User: My target is a nitrile hydratase beta subunit domain-containing protein: MSFAPGDAIVTSTANPSGHNRLPRYLRGKPGVVIARRGAFPLADLRARGEQPSPEMLYTVRFDARELWGRDAEPNATVQADLWESYLVAR

My starting design is a 67-residue minibinder: GLPLVIRLFKKDDDKPAVIVQRDSKKPDTYSIAERDGDEWVPKKYSGKDAADRIRELFGKHAAEIFD

Predicted starting complex, target first:
Amino acid sequence: MSFAPGDAIVTSTANPSGHNRLPRYLRGKPGVVIARRGAFPLADLRARGEQPSPEMLYTVRFDARELWGRDAEPNATVQADLWESYLVAR
Amino acid sequence: GLPLVIRLFKKDDDKPAVIVQRDSKKPDTYSIAERDGDEWVPKKYSGKDAADRIRELFGKHAAEIFD
Repeated sequence: MSFAPGDAIVTSTANPSGHNRLPRYLRGKPGVVIARRGAFPLADLRARGEQPSPEMLYTVRFDARELWGRDAEPNATVQADLWESYLVAR
Repeated sequence: GLPLVIRLFKKDDDKPAVIVQRDSKKPDTYSIAERDGDEWVPKKYSGKDAADRIRELFGKHAAEIFD
């Protein structure tokens, strides 16, 4: 599945074994795709001696309120680079 | 861990105030680059010091980026 800037997404709630690139505060959270960055191997890459196939990396914007509620820094946003497999179309 | 790069923005800014990256080789080590004009000035922090700096800049919950 591919995404484009402006697309609404929700991050995956999965926590895949052997690769933990999606921290807890970003799981199951609504966000908006800002940019496509290109295909990159997943970040825990070479530890196992094998190169996974590259996967498209996206910059995704999150409202801090969606991450941390009303106690968040007022109206701040967070952008994170997340692999395509972490994203679900909303 | 942290995604490859985290960018933190203040309200209505179109440029990040802070860029955070985890060191790919060293455990519990982070680069926090604070914006100075058109440049981001990186400094390295241990995990506790990184969390403390982010709390100063973005409030107590923002340190969850290190959880």

How does it sit on the target?

Expert: Every structure and outcome here is a computed prediction, with no experiment behind it. The binder's first strand pairs with a target strand, with backbone hydrogen bonds from V5, R7 and F9 to target D81, Q79 and T77. Binder R7 also forms a salt bridge with target D81, though it lies near the target's positive R37. On the binder's second helix, H61, A62, E64 and I65 gather around target W68. This design is the first template, the one that swaps are made in and compared with.

User: Binder V-for-I and R-for-K swaps go into the first strand: I to V at position 6 and K to R at position 10. I6 grazes target Y25, V78, Q79 and A80, and K10 forms a salt bridge with target E73. Rate the pair: helps, hurts, or neutral?

Expert: It is predicted to help. V6 still brushes target Y25, V78 and Q79, R10 keeps the bridge, and binder R22 is no longer near the like-charged target R21. Less repulsion may contribute, but neither swap can be credited alone. This mutant becomes the template.

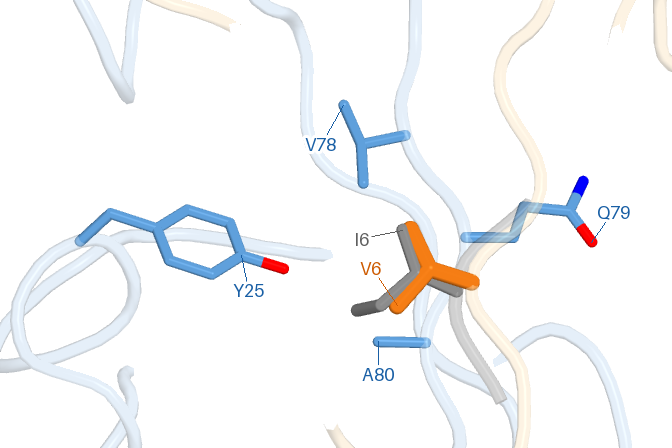
I to V at position 6, with the old side chain gray, the new one orange, and target Y25, V78, Q79 and A80 blue. Only one of the repeated predictions is pictured each time, with dashes for its possible hydrogen bonds; the description keeps to bonds found in a majority of the models.

User: Binder P3 rests against target P23 and A80, and H61 against target W68 and D71. Does P to D at position 3, with H to P at position 61, help or hurt?

Expert: It hurts predicted binding, so the template stays. The binder shifts, D3 finds no steady partner, and P61 touches target D71 but loses W68. Proline may disturb the helix, or aspartate may suit the nonpolar patch poorly.

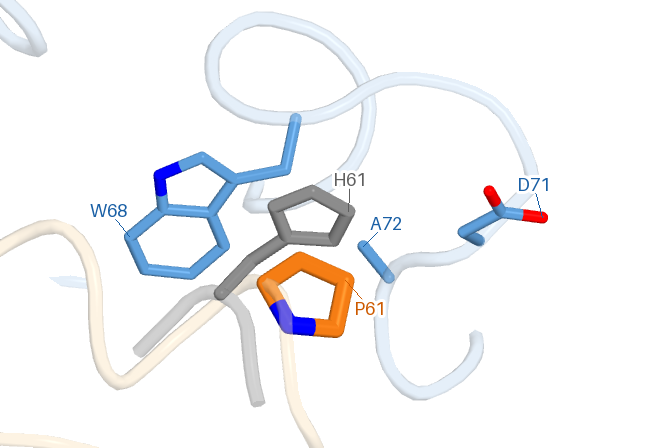
H to P at position 61, beside target W68, D71 and A72.

User: Binder A62, in the second helix, touches target W68. Would A to I at position 62 be a step backward?

Expert: Yes, modelled binding worsens. I62 reaches target W68 and E73, and binder K60 and H61 gain backbone hydrogen bonds to E73, but R10 loses its salt bridge and H61 leaves target D71. The bulkier side chain seems to force an unfavorable rearrangement.

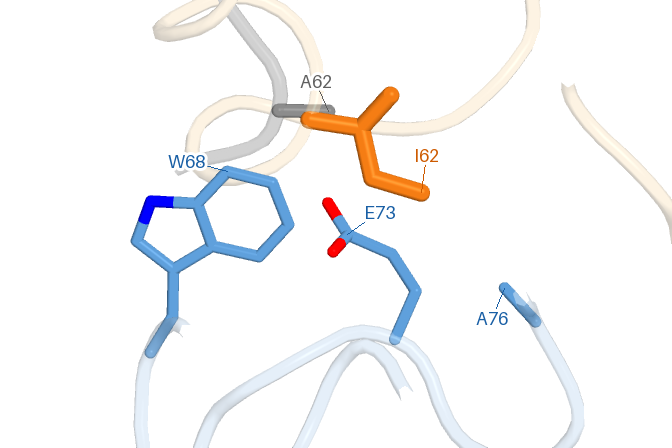
A to I at position 62, with target W68, E73 and A76.

User: On the first strand, binder F9 lies against target T77 and Q79. Would ordering F to K at position 9 give me a better binder?

Expert: Yes, a better one by prediction, and it becomes the template. K9 gives up the ring's contacts but keeps the strand pairing and adds a hydrogen bond involving the backbone at target T77. Binder K11 gains a salt bridge to target D63 and hydrogen bonds to the backbone of P74 and N75. That firmer loop plausibly outweighs the losses, which include R10's bridge to target E73.

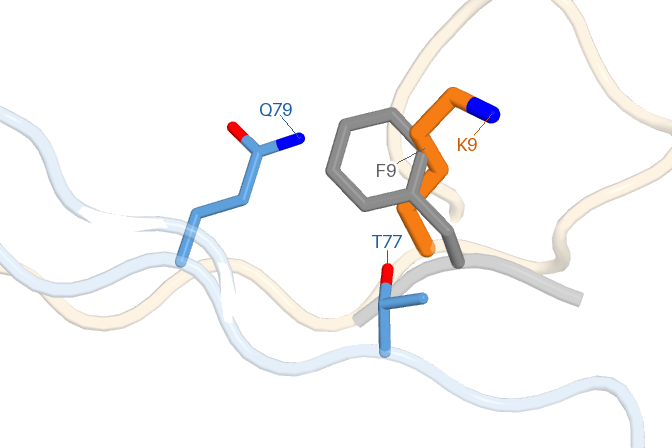
F to K at position 9, next to target T77 and Q79.

User: Binder F58, in the first helix, leans on target A76. How would you rate F to H at position 58?

Expert: It hurts predicted binding badly. H58 only skims target E73, and although R10 regains its bridge, binder K11 loses contacts with target P74, N75 and T77. A smaller, more polar ring probably cannot replace phenylalanine's hydrophobic packing.

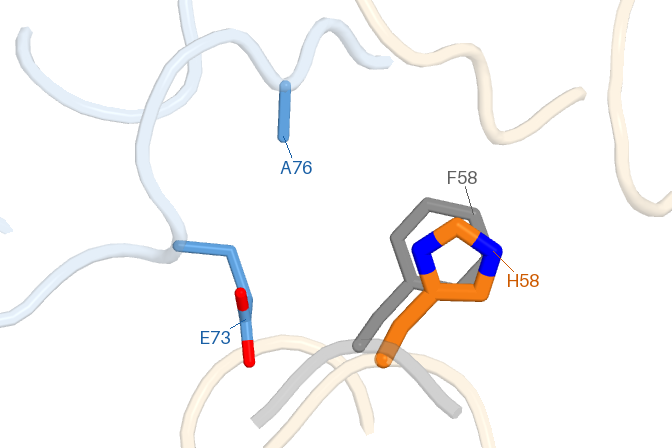
F to H at position 58, near target E73 and A76.

User: Binder K9 bonds to target T77, K60 forms a salt bridge with target D71, and H61 touches target W68 and hydrogen-bonds to D71. Does combining K to F at position 9, K to T at position 60 and H to K at position 61 help or hurt?

Expert: It is expected to hurt. F9 again covers target T77 and Q79, T60 has no steady partner, and K61 stays against target W68 and D71. Binder K11 loses the bonds it gained with lysine at position 9, which casts suspicion on that reversal, though the other swaps may contribute.

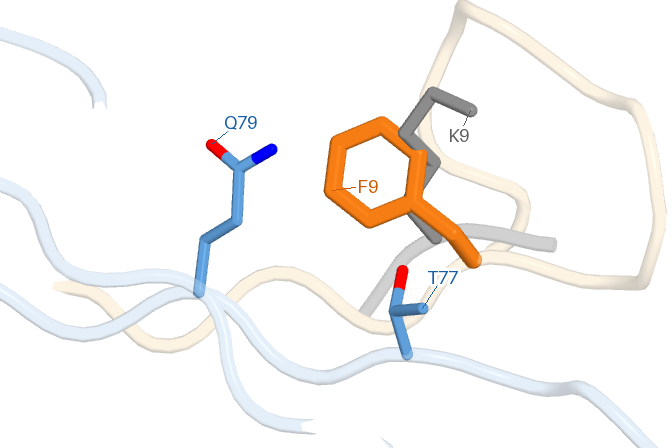
K to F at position 9, with target T77 and Q79.

User: Binder K11, in the loop after the first strand, engages target D63, P74, N75 and T77. Would K to P at position 11 be a step backward?

Expert: Yes, a large one in the predictions. P11 keeps only a contact with target N75, and binder D12, F58 and K60 lose interactions too. Proline has neither a positive charge nor a backbone NH, which likely explains why the network comes apart.

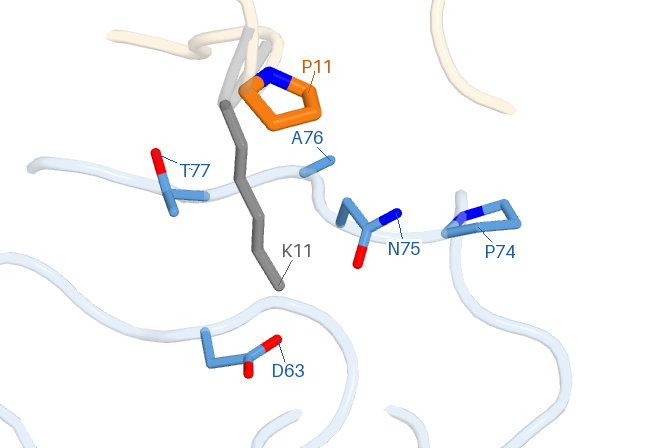
K to P at position 11, among target D63, P74, N75, A76 and T77.

User: Binder H61 still touches target W68 and hydrogen-bonds to D71. Would ordering H to K at position 61 alone give me a better binder?

Expert: No, a roughly equivalent one as modelled, so the template is unchanged. K61 touches both residues without the hydrogen bond. Binder K60 loses its bridge to target D71 while A62 regains target W68, changes that may offset each other.

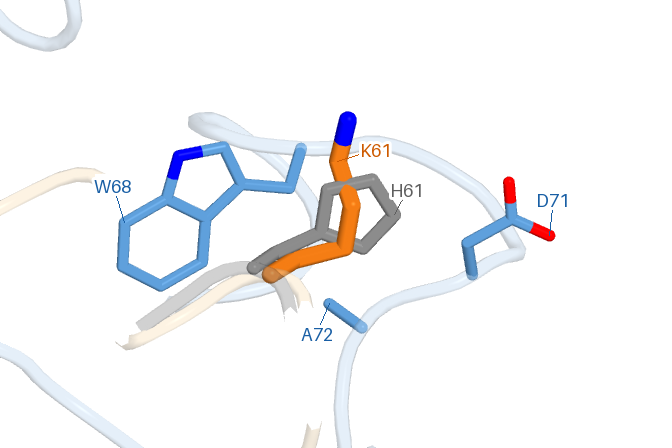
H to K at position 61, beside target W68, D71 and A72.

User: Back to binder F58, against target A76. Rate F to I at position 58: helps, hurts, or neutral?

Expert: It hurts greatly in the predictions, which yield no reliable placement for the binder. Since histidine also fares badly, the position seems to need phenylalanine's combination of size, shape and hydrophobicity.

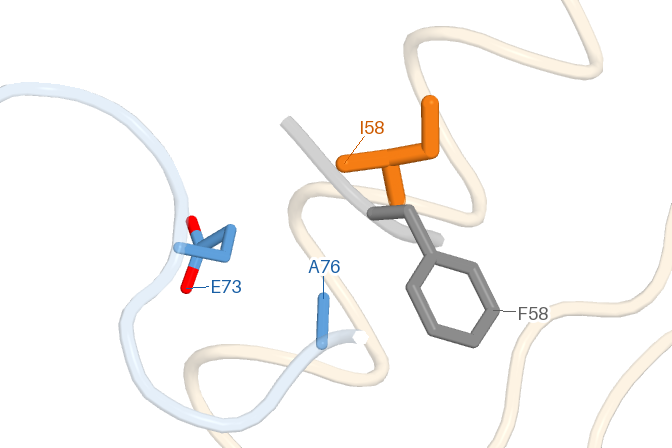
F to I at position 58, overlaid on the template's pose by target E73 and A76.

User: Binder V5, in the first strand, lightly touches target Q79, A80 and D81. Does V to Y at position 5 help or hurt?

Expert: It hurts computed binding severely, and no dependable bound arrangement emerges. A large ring may obstruct the strand pairing, but there are no contacts to confirm that.

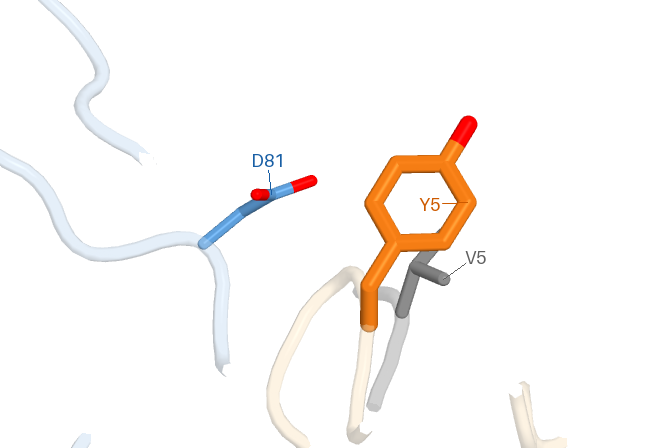
V to Y at position 5, near target D81.

User: Binder P3 now grazes target P23, L26, A80 and D81, loop residue S24 has no steady partner, and H61 meets target W68 and D71. Would P to V at position 3, S to A at position 24 and H to K at position 61 be a step backward?

Expert: No, a predicted step forward, and all three enter the template. V3 has no stable target contact, A24 meets target N20, and K61 stays against W68 and D71, though K60 loses its bridge. Binder L4, V5 and R10 settle against target P23, D81 and N75, respectively. The position 61 swap is neutral alone, so the gain probably involves one or both of the others, perhaps through a better-seated strand.

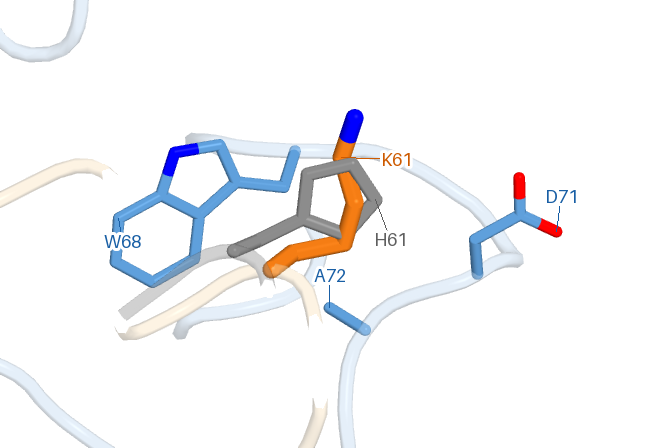
H to K at position 61, with target W68, D71 and A72.

User: Binder L2 touches target N20 and W83, V5 pairs with target D81, and R10 lies against target N75. Would ordering L to P at position 2, V to P at position 5 and R to K at position 10 improve my binder?

Expert: No, it is predicted to be far worse. The pose moves, P2 loses its partners, and P5 merely brushes target Q79 and A80, although K10 bridges to target E73. Proline cannot donate a backbone hydrogen bond, so broken pairing at position 5 is a plausible cause, though not an isolated one.

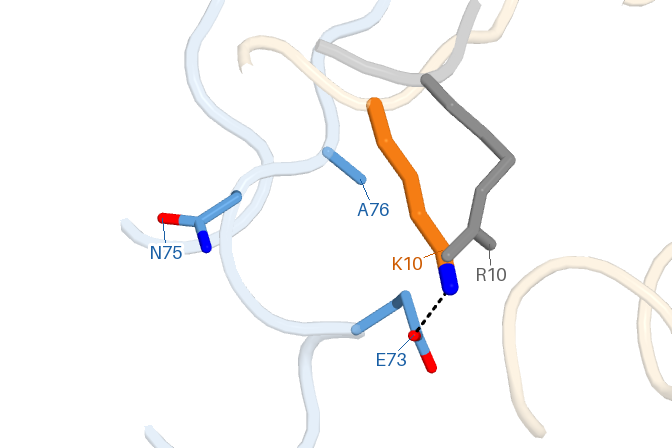
R to K at position 10, near target E73, N75 and A76.

User: Binder K61 rests on target W68 and D71. How does K to L at position 61 rate?

Expert: It hurts modelled binding sharply. L61 keeps both contacts and adds target A72, yet binder R10, A24 and K25 lose their hold on target N75, N20 and D44. Leucine may suit the acidic D71 less than histidine or lysine does, but the local contacts don't explain the distant losses.

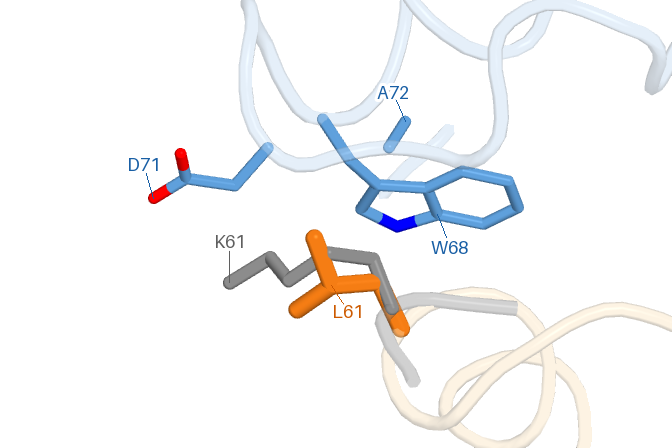
K to L at position 61, beside target W68, D71 and A72.

User: Binder G1, at the chain's tip, makes no steady target contact. Does G to Q at position 1 help or hurt?

Expert: It is predicted to hurt a great deal, leaving the binder's position uncertain. The contacts offer no explanation.

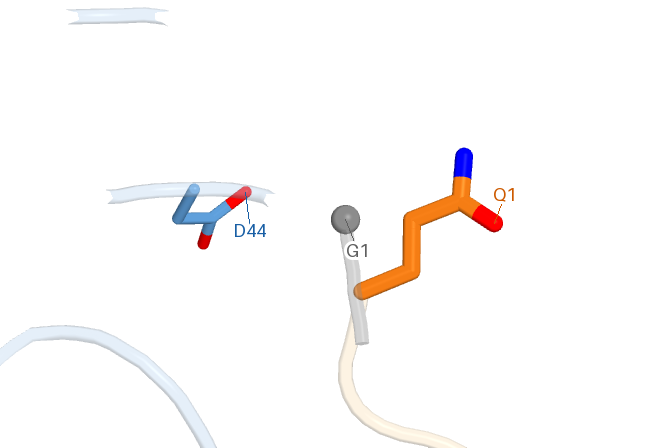
G to Q at position 1, overlaid on the template's pose near target D44.

User: Binder R10 touches target N75, and A62 touches target W68. Would R to F at position 10 with A to W at position 62 set the binder back?

Expert: Yes, expected binding worsens greatly, with no trustworthy pose. Crowding at position 62 would fit the isoleucine result, but losing the arginine could matter too.

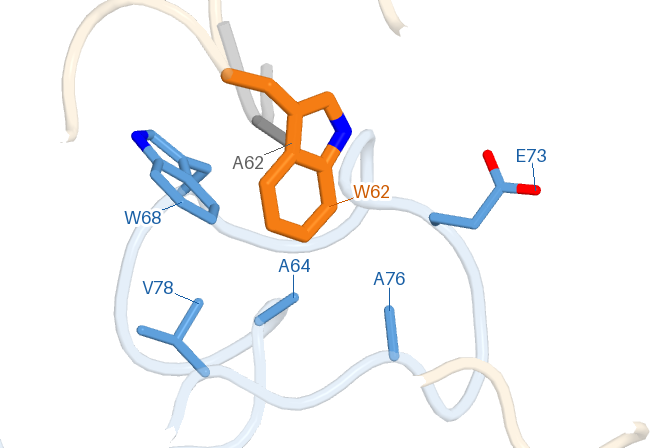
A to W at position 62, among target A64, W68, E73, A76 and V78.

User: In the binder's loop, D12 hydrogen-bonds to target N75 and P16 skims target Q79, while helix residue K61 meets target W68 and D71. Would ordering D to H at position 12, P to Y at position 16 and K to R at position 61 give me a better binder?

Expert: No, a much worse one by prediction. H12 touches target N75 without the hydrogen bonds, and Y16 has no steady partner. R61 and R10 gain salt bridges to target D71 and E73, but L4 leaves target P23 and V5 unpairs from D81. The bridges apparently cannot make up for a loosened strand and loop, whichever swap is responsible.

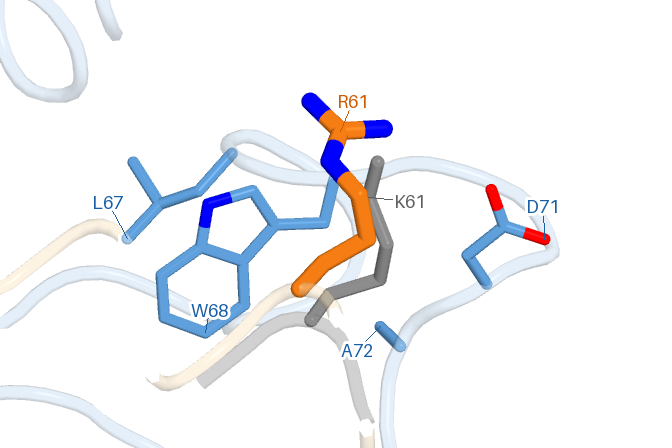
K to R at position 61, with target L67, W68, D71 and A72.

User: Binder L4, on the first strand, sits against target P23, and K61 against target W68 and D71. Rate L to T at position 4 with K to Y at position 61.

Expert: The pair hurts predicted binding heavily, and the binder cannot be placed with confidence. Lost hydrophobic contact at position 4 or extra bulk at position 61 could be the cause.

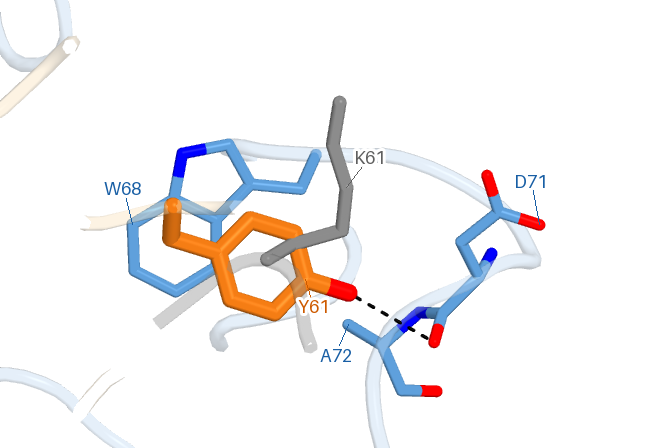
K to Y at position 61, beside target W68, D71 and A72.

User: Which design comes out best?

Expert: The current template, which differs from the start by V3, V6, K9, R10, A24 and K61. Its interface is confidently modelled, and it is predicted to be far better than the starting design. Its sequence is: GLVLVVRLKRKDDDKPAVIVQRDAKKPDTYSIAERDGDEWVPKKYSGKDAADRIRELFGKKAAEIFD

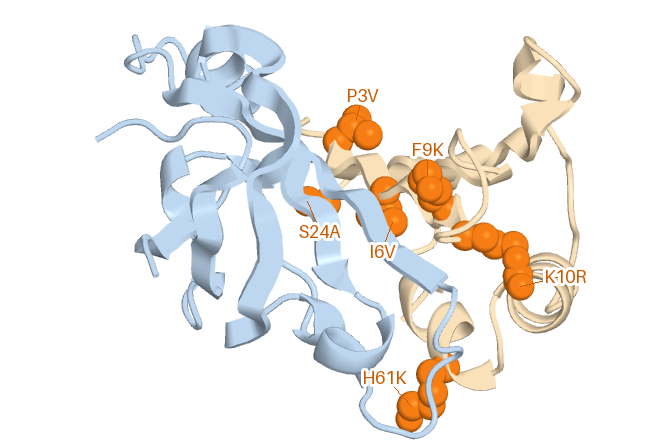
The whole final complex, with the target pale blue, the binder pale orange and the changed side chains as orange spheres.

User: What does this target want from a binder?

Expert: The predictions favor a strand that pairs with target D81, Q79 and T77 through binder positions 5, 7 and 9, with compact valine at 5, arginine at 7 and lysine over phenylalanine at 9. At one end, binder K11 and D12 hold target N75, and K11 supplies a positive charge for target D63. At the other, the binder's nonpolar L2, L4 and A24 cover target N20, P23 and W83.

In the helices, they favor phenylalanine at 58 against target A76, and a cradle for target W68 made of histidine or lysine at 61, small alanine at 62, E64 and I65. They disfavor tyrosine at 5, proline at 11, histidine or isoleucine at 58, leucine at 61, added bulk at 62 and, for unclear reasons, glutamine at 1. An added contact tends not to improve predicted binding when the strand or loops lose their grip.